The target here is the cap-binding subunit of translation initiation factor 4F from the tick *Ixodes*, a member of the eIF4E family, which holds the cap of messenger RNA as translation begins. The binder is a 65-residue miniprotein with three helices and a loose tail. Its structures are modelled, and every change in binding described below is a prediction, not a measurement.

Target sequence: MADSDGDGFEDATQVQINHTDHDGFADLQVDFAEEISVPLQTKWTFWVDKTESRGISAAQYEANLKKIYTVNTVQGFWAVFNNIPDVAELKLRYTYHLMRGDRRPLWEDAGNRRGGTWRVKCSKRDSPLVWKELLLAAIGEQFTEDVAQGDEVCGVSVCVRDKDDILQIWNVDSRLSEGSTVLSKAHRLLPNVSFLAEFYKREYGLLCDFRASTL

Starting binder: MSERAELKFKILRDNFESENEEEREEFKENRKKFLEALESGSDEDWEEILAKIKESERRIRIKIR

Structure prediction before any mutation:
């Protein structure tokens, strides 16, 4: 029963075997792989939607939103990431989200109404890399020291557009975004990417299509 | 906690995507099916993709120093 789905084990081409350069324990590696999962700090949920023009209702947007998978381990993250299209393979107006816990990427939800997003514009050549690096940083809790106490990064999105793509980093409290170093951290994680534009946008108060000041 | 986060970040990076050709071909096929499921809107196609992800999750092996 333990290896009832042995298709994975019988596939001697398992990636973990190739990545275990620090271990000399072939038998232990197999045992660890079967019984040890590396937990993330919190669960995260992948979502996909087809982003339409402005003017659609929250109900229409919610109807187009699909949950992909909730992950709570390194294994889970890579299982999703490897098996869904890269950003470059998505058609126009599709958006991926990775949201903390079961948080939905809906600005009208109570948990999101006080928050906002740091937004960066990048070329389509660069957006797959930016997406991946921001996801890793988010689930690896690399933004903890870049947000104010009481704030947290709660999501990352990539929006496929006609010319350039838009990456978003969600936080829970837009009032705490001033003085944050989240975008500076993103630049350090991605030193060879040219961010064509960057700003902060509060989700609360849509009439305020103001660019939030950032450092 | 910052030290624990740094370790998990390293593990994430050290255990990224497949390195062998058979896994890459499987991922390519699953990605194609994902796109087809998005366009078709079929619940059956969607559930098939979710099952592939779950199967992949079970097969992945992670090493911790």

The site on the target is mostly nonpolar with a charged rim. Val74, Phe77, Trp78, Leu136 and Ile139 form a greasy groove, with Glu133, Lys132 and Gln142 close by. Binder helix 1 lies here, with Leu12 in the groove and Arg13 paired with target Glu133. Helix 2 runs along target Asn82, Asn83, Ile84 and Pro85, helix 3 covers Ile68, Tyr69 and Ala79, and the tail passes Glu34 and Val38. Each step below edits the current lead, so try to guess each outcome before reading it.

The first step is F9M/F34L/L35E. Phe9 touches target Leu136, Ala137 and Gln142; Phe34 covers Ile68, Ile84, Pro85 and Tyr96; Leu35 rests on Pro85. The predicted binding outcome, with the starting binder as the point of comparison, is a loss, so the start remains the lead. Met9 loses Ala137, Leu34 keeps only Ile84 and Pro85, and Glu35 makes only glancing contacts. A charge replacing a greasy side chain beside Pro85 probably contributes, though the whole pose also shifts.

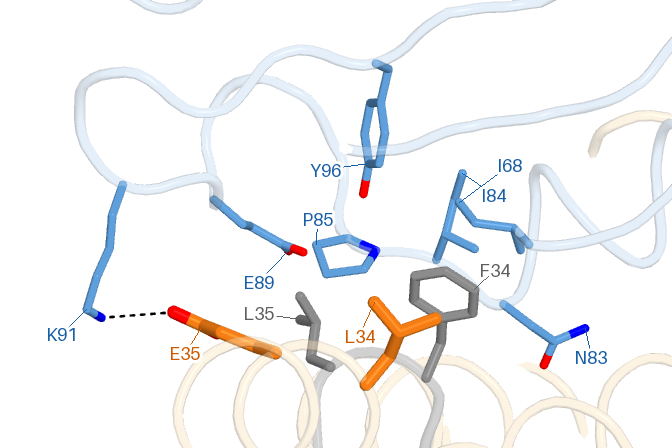
Close-up of F34L and L35E near target Ile84, Pro85 and Glu89, with old side chains gray, new ones orange and target residues blue. In every panel, a dashed line is a polar contact in that particular model; the discussion ignores those that don't recur across predictions.

The next step is M1P/F9Y. Met1 has no steady contact, while Phe9 sits against Leu136, Ala137 and Gln142. The M1P/F9Y form of the binder is predicted to grip the target more tightly, and both edits carry forward. Tyr9 touches Leu136, Gly140 and Gln142, and Pro1 only brushes Glu145. Tyrosine keeps the aromatic ring and adds a hydroxyl, which may suit a spot where greasy and polar residues meet, but the two edits are not separated.

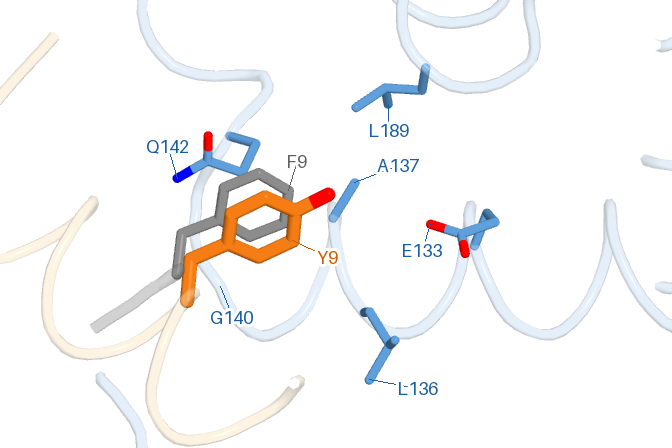
Close-up of F9Y beside target Leu136, Gly140 and Gln142.

Now R13V/F27V. Arg13 forms a salt bridge with target Glu133 and touches Leu136; Phe27 lies on Asn82 and Asn83. Applied to this binder, the pair is predicted to be detrimental to binding the target, and the current lead stands. Val13 and Val27 each keep only faint contact. Losing the charge pair with Glu133 is a likely part of the cost, even though Arg31 gains a salt bridge with Glu89.

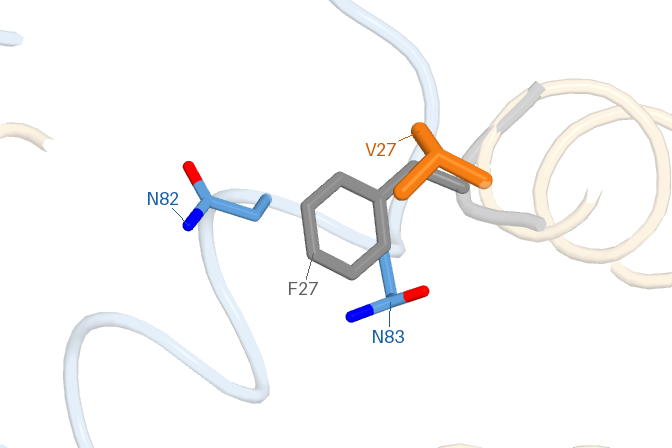
Close-up of F27V beside target Asn82 and Asn83.

The following step is R4Y/Y9K/L12V. Arg4 has no steady contact. Tyr9 touches Leu136, Gly140 and Gln142, and Leu12 fills the groove between Val74, Phe77, Leu136 and Ile139 while its backbone hydrogen-bonds to Trp78. The predicted outcome against the current lead is a large loss, and nothing is kept. Lys9 holds only Gln142, and Val12 keeps its backbone bond but loses Phe77. A charged lysine is probably a poor replacement for a ring beside Leu136.

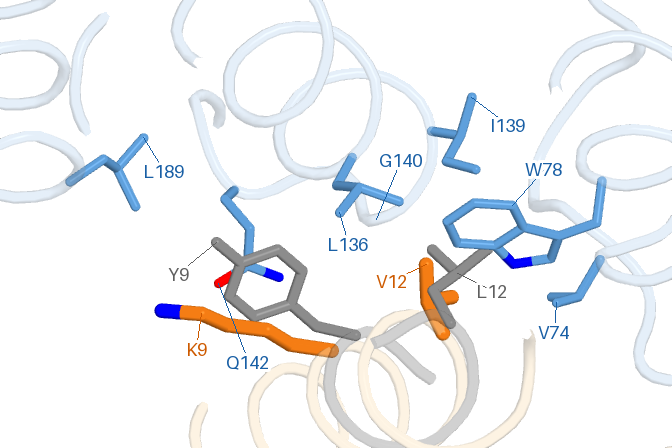
Close-up of Y9K and L12V near target Val74, Trp78, Leu136 and Gln142.

Next comes F34L/I53Q. Phe34 covers Ile68, Ile84, Pro85 and Tyr96, and Ile53 sits among Tyr69, Ala79 and Val80. This form of the binder is predicted to grip the target far less tightly, so the lead is unchanged. The model no longer settles on a reliable placement, so new contacts cannot be read. Polar Gln53 in a largely nonpolar spot is a plausible culprit.

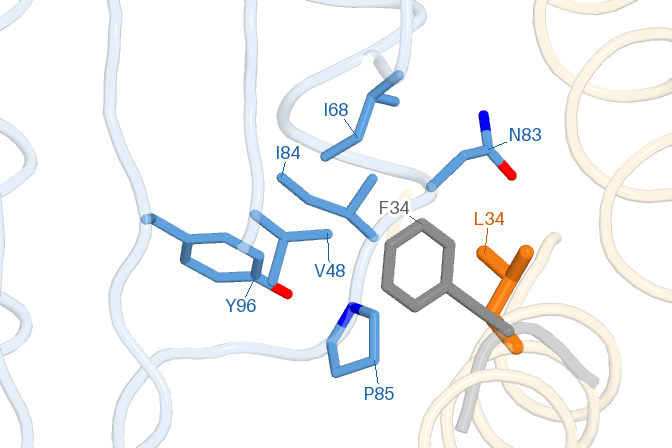
Close-up of F34L near target Ile68, Ile84, Pro85 and Tyr96.

The step after that is L12N/F16Y/I53V. Leu12 occupies the groove as before, Phe16 touches Trp78 and Lys132, and Ile53 touches Tyr69, Ala79 and Val80. Applied to this binder, the trio is predicted to be strongly detrimental to binding the target, and it is dropped. The pose shifts: Asn12 and Tyr16 lose steady contact, while Val53 keeps all three of its neighbors. Polar asparagine is likely a poor match for the greasy groove.

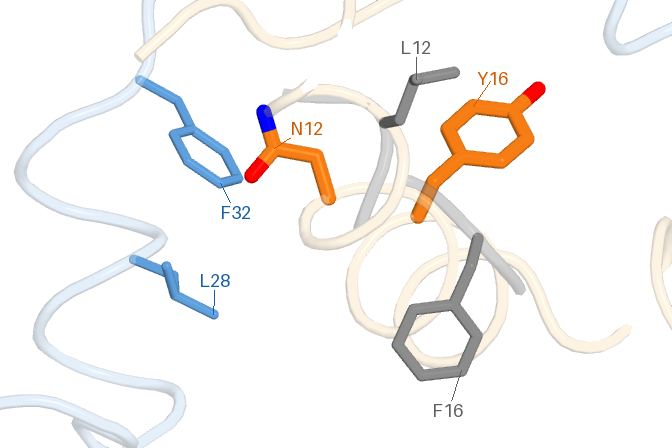
Close-up of L12N and F16Y, with the old binder laid onto the new pose and target Leu28 and Phe32 drawn.

Consider E39D/I60L. Glu39 hydrogen-bonds to target Tyr94 and touches Lys91; Ile60 touches Gln75, Trp78 and Ala79. The predicted binding outcome, measured against the current lead, is a wash, and the lead is retained. Asp39 forms a salt bridge with Lys91 in place of the Tyr94 bond, and Leu60 loses only Gln75. Both edits preserve the original character, acidic at one position and greasy at the other, which may be why little changes.

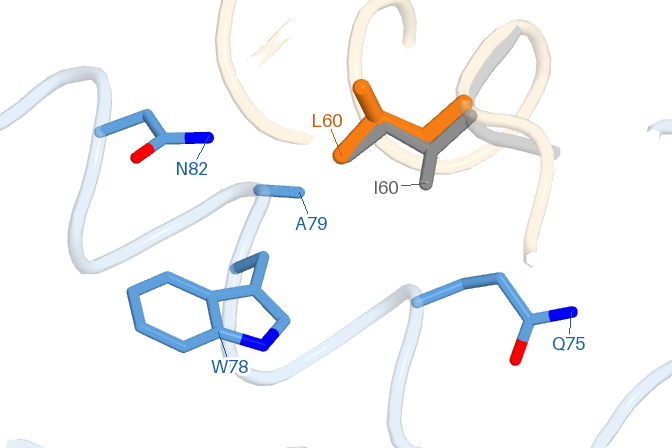
Close-up of I60L near target Gln75, Trp78 and Ala79.

Another step tries L7W/L12Y/I64H. Leu7 and Ile64 have no steady contact, and Leu12 is the groove residue. This form is predicted to grip the target less tightly, and the lead holds. Trp7 still touches nothing, His64 grazes Val38, and Tyr12 keeps only light contact with Val74 and Trp78. Tyrosine is probably too bulky for the space leucine fills.

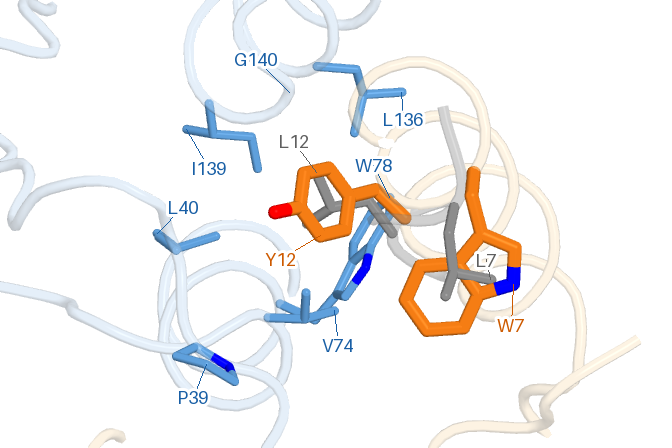
Close-up of L7W and L12Y near target Val74, Trp78, Leu136 and Ile139.

Then E6D/F34V/L35I. Glu6 grazes Gln142, Phe34 covers Ile68, Ile84, Pro85 and Tyr96, and Leu35 rests on Pro85. Applied to this binder, the set is predicted to be neutral for binding the target, so the lead is not replaced. Asp6 gains a hydrogen bond to Gln142, Ile35 keeps Pro85, and Val34 retains only Pro85. The contacts do not explain why so much lost surface at position 34 costs so little.

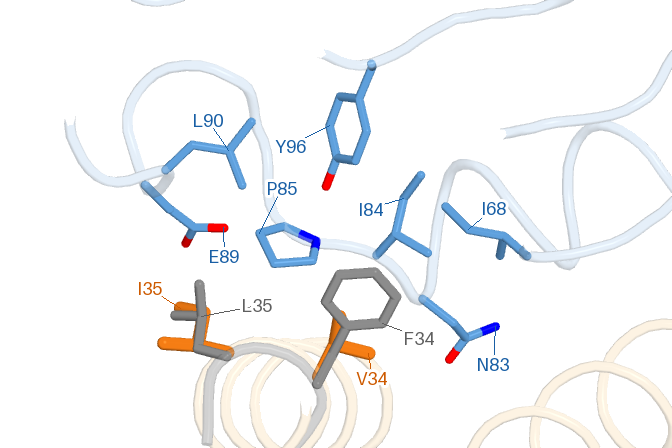
Close-up of F34V and L35I near target Ile68, Ile84 and Pro85.

The next edits are Y9D/E39A/R61D. Tyr9 touches Leu136, Gly140 and Gln142, Glu39 bonds to Tyr94 and touches Lys91, and Arg61 lies against Glu34. The predicted outcome relative to the current lead is a loss, and all three are discarded. Asp9 merely grazes Gln142, and Ala39 and Asp61 have no steady contact. Small, charged aspartate likely cannot replace an aromatic ring beside Leu136.

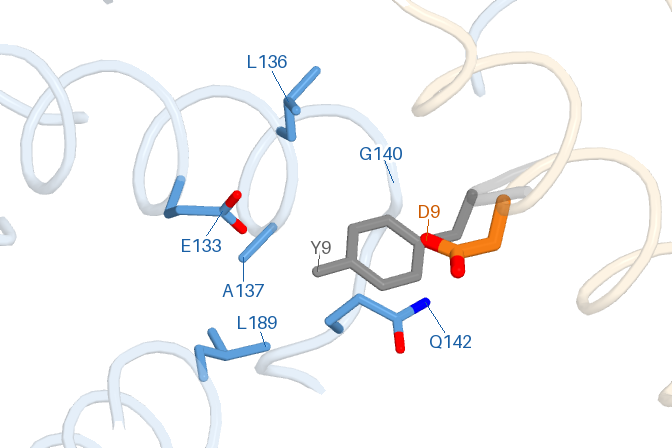
Close-up of Y9D near target Leu136, Gly140 and Gln142.

Now E6Q/F16Q/I62V. Glu6 grazes Gln142, and Phe16 touches Trp78 and Lys132. Ile62 touches Val38, Val74 and Gln75, and its backbone pairs with that of Glu34. The E6Q/F16Q/I62V form is predicted to grip the target more tightly, and it becomes the current lead. Gln16 stays on Trp78 and hydrogen-bonds to Lys132; Val62 keeps the backbone pairing but loses Val38; Gln6 is little changed. The new polar bond at Lys132 may help, but no single edit can claim the gain.

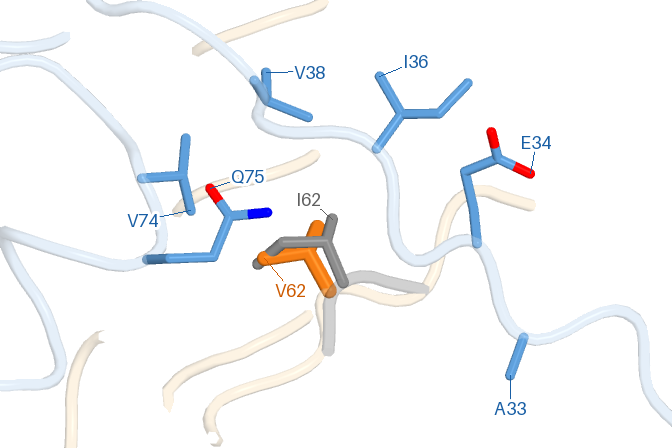
Close-up of I62V near target Glu34, Val38, Val74 and Gln75.

From this lead comes F27I/F34N/E57M. Phe27 touches Asn82 and Asn83, Phe34 covers Ile68, Ile84 and Pro85, and Glu57 hydrogen-bonds to Tyr69 and touches Gly76. Applied to this binder, the trio is predicted to be detrimental to binding the target, and the lead stays. Ile27 loses Asn83, and Met57 trades its hydrogen bond for contact with Tyr69, Gly76 and Ala79. Asn34 bonds to the backbone of Asn83 but leaves its greasy neighbors, a likely mismatch of polarity.

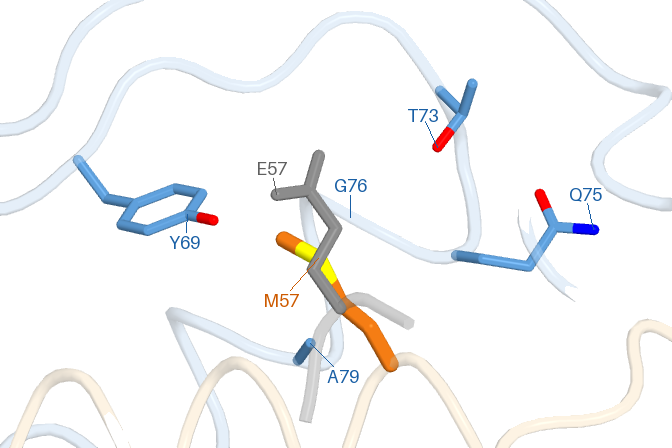
Close-up of E57M near target Tyr69, Gly76 and Ala79.

The step Y9Q/I64H returns to two familiar positions. Tyr9 now touches Leu136, Ala137, Gly140 and Gln142, and Ile64 grazes Val38. The predicted binding outcome, set against the current lead, is a loss, and neither edit is kept. Gln9 holds only Gln142, and His64 has no steady contact. Glutamine is polar but has no ring to cover Leu136 and Ala137, which probably matters.

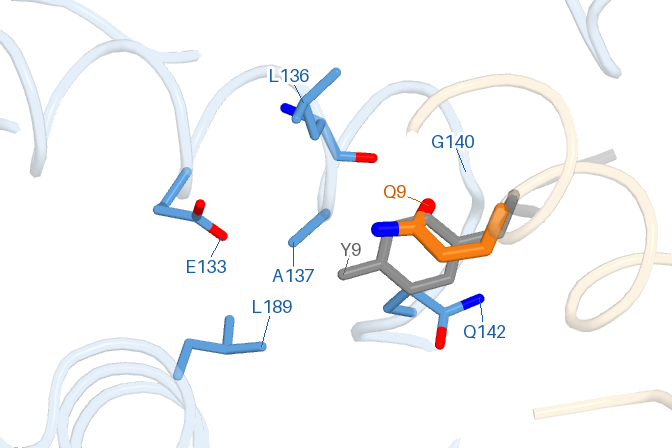
Close-up of Y9Q near target Leu136, Ala137, Gly140 and Gln142.

Next is N15D/I64T. Asn15 lightly touches Trp78, and Ile64 grazes Val38. This form is predicted to grip the target less tightly, so the lead persists. Asp15 actually gains contact with Val74 and Trp78, while Thr64 only skims Gln75. Elsewhere, Tyr9 loses Ala137 and Ile11 loses Val74. The local contacts do not account for the result.

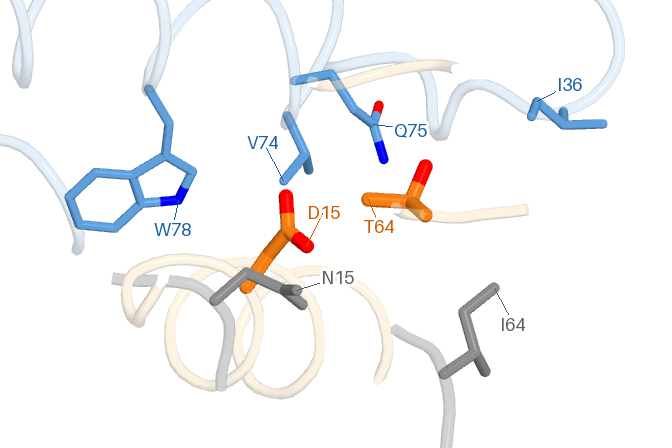
Close-up of N15D and I64T, with the old binder laid onto the new pose, near target Val74, Gln75 and Trp78.

The step Y9L/L12A/F27V trims three contact residues. Tyr9 touches Leu136, Ala137, Gly140 and Gln142; Leu12 touches Leu40, Val74, Leu136 and Ile139; Phe27 touches Asn82 and Asn83. Applied to this binder, the set is predicted to be detrimental to binding the target, and the lead is unchanged. Leu9 keeps Leu136 and Gln142, Ala12 keeps Val74 and its backbone bond to Trp78, and Val27 has only faint contact. Smaller side chains probably leave surface uncovered.

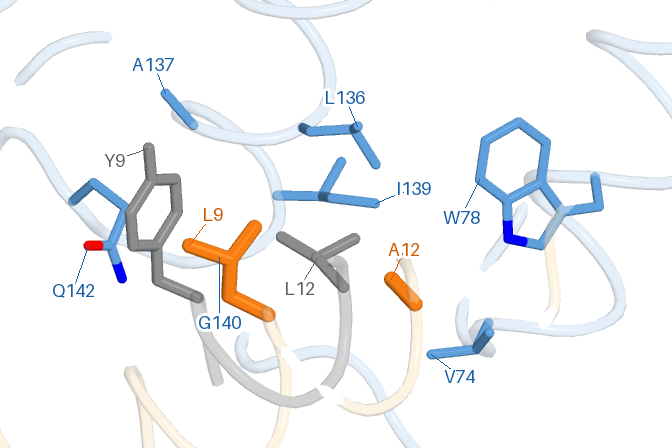
Close-up of Y9L and L12A near target Val74, Leu136, Ala137, Ile139 and Gly140.

The overall best design is therefore the lead carrying M1P, F9Y, E6Q, F16Q and I62V, predicted to bind far more tightly than the start.

Final binder: PSERAQLKYKILRDNQESENEEEREEFKENRKKFLEALESGSDEDWEEILAKIKESERRIRVKIR

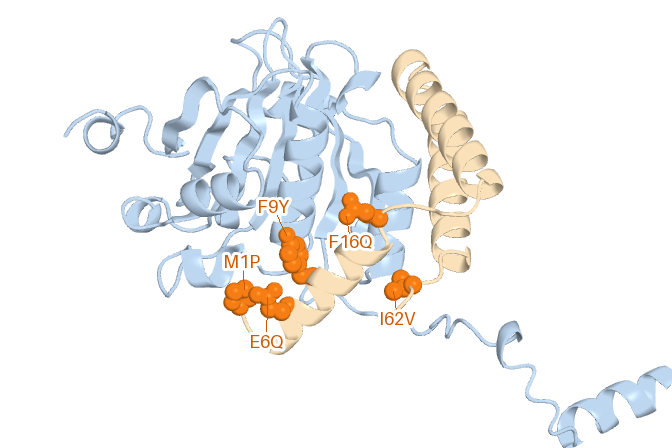
The whole final complex, target pale blue and binder pale orange, with side chains that differ from the start as orange spheres.

What does this target want from a binder? The predictions favor a helix that places leucine at position 12, in the groove of Val74, Leu136 and Ile139; valine, asparagine, tyrosine and alanine all appear in losing sets. At position 9 they favor tyrosine, a ring with a polar tip, while methionine, lysine, aspartate, glutamine and leucine all accompany losses. At position 16, glutamine fits between Trp78 and Lys132, and at position 13, arginine suits Glu133.

On helix 2, phenylalanine at 27 looks worth keeping, and position 35 should stay greasy. Position 34 is less clear: asparagine and leucine sit in losing sets, yet valine sits in a neutral one. An acid at 39 suits Lys91, whether glutamate or aspartate. On helix 3, isoleucine at 53 is the safest choice, though valine there keeps its contacts. In the tail, valine at 62 and a greasy residue at 60 are compatible with good predicted binding.

The main things to avoid are charge or small size where a ring or leucine covers the groove, and loss of the charge pairs at its rim. Most edits were tried in company, so these are leanings to test one at a time, not settled rules.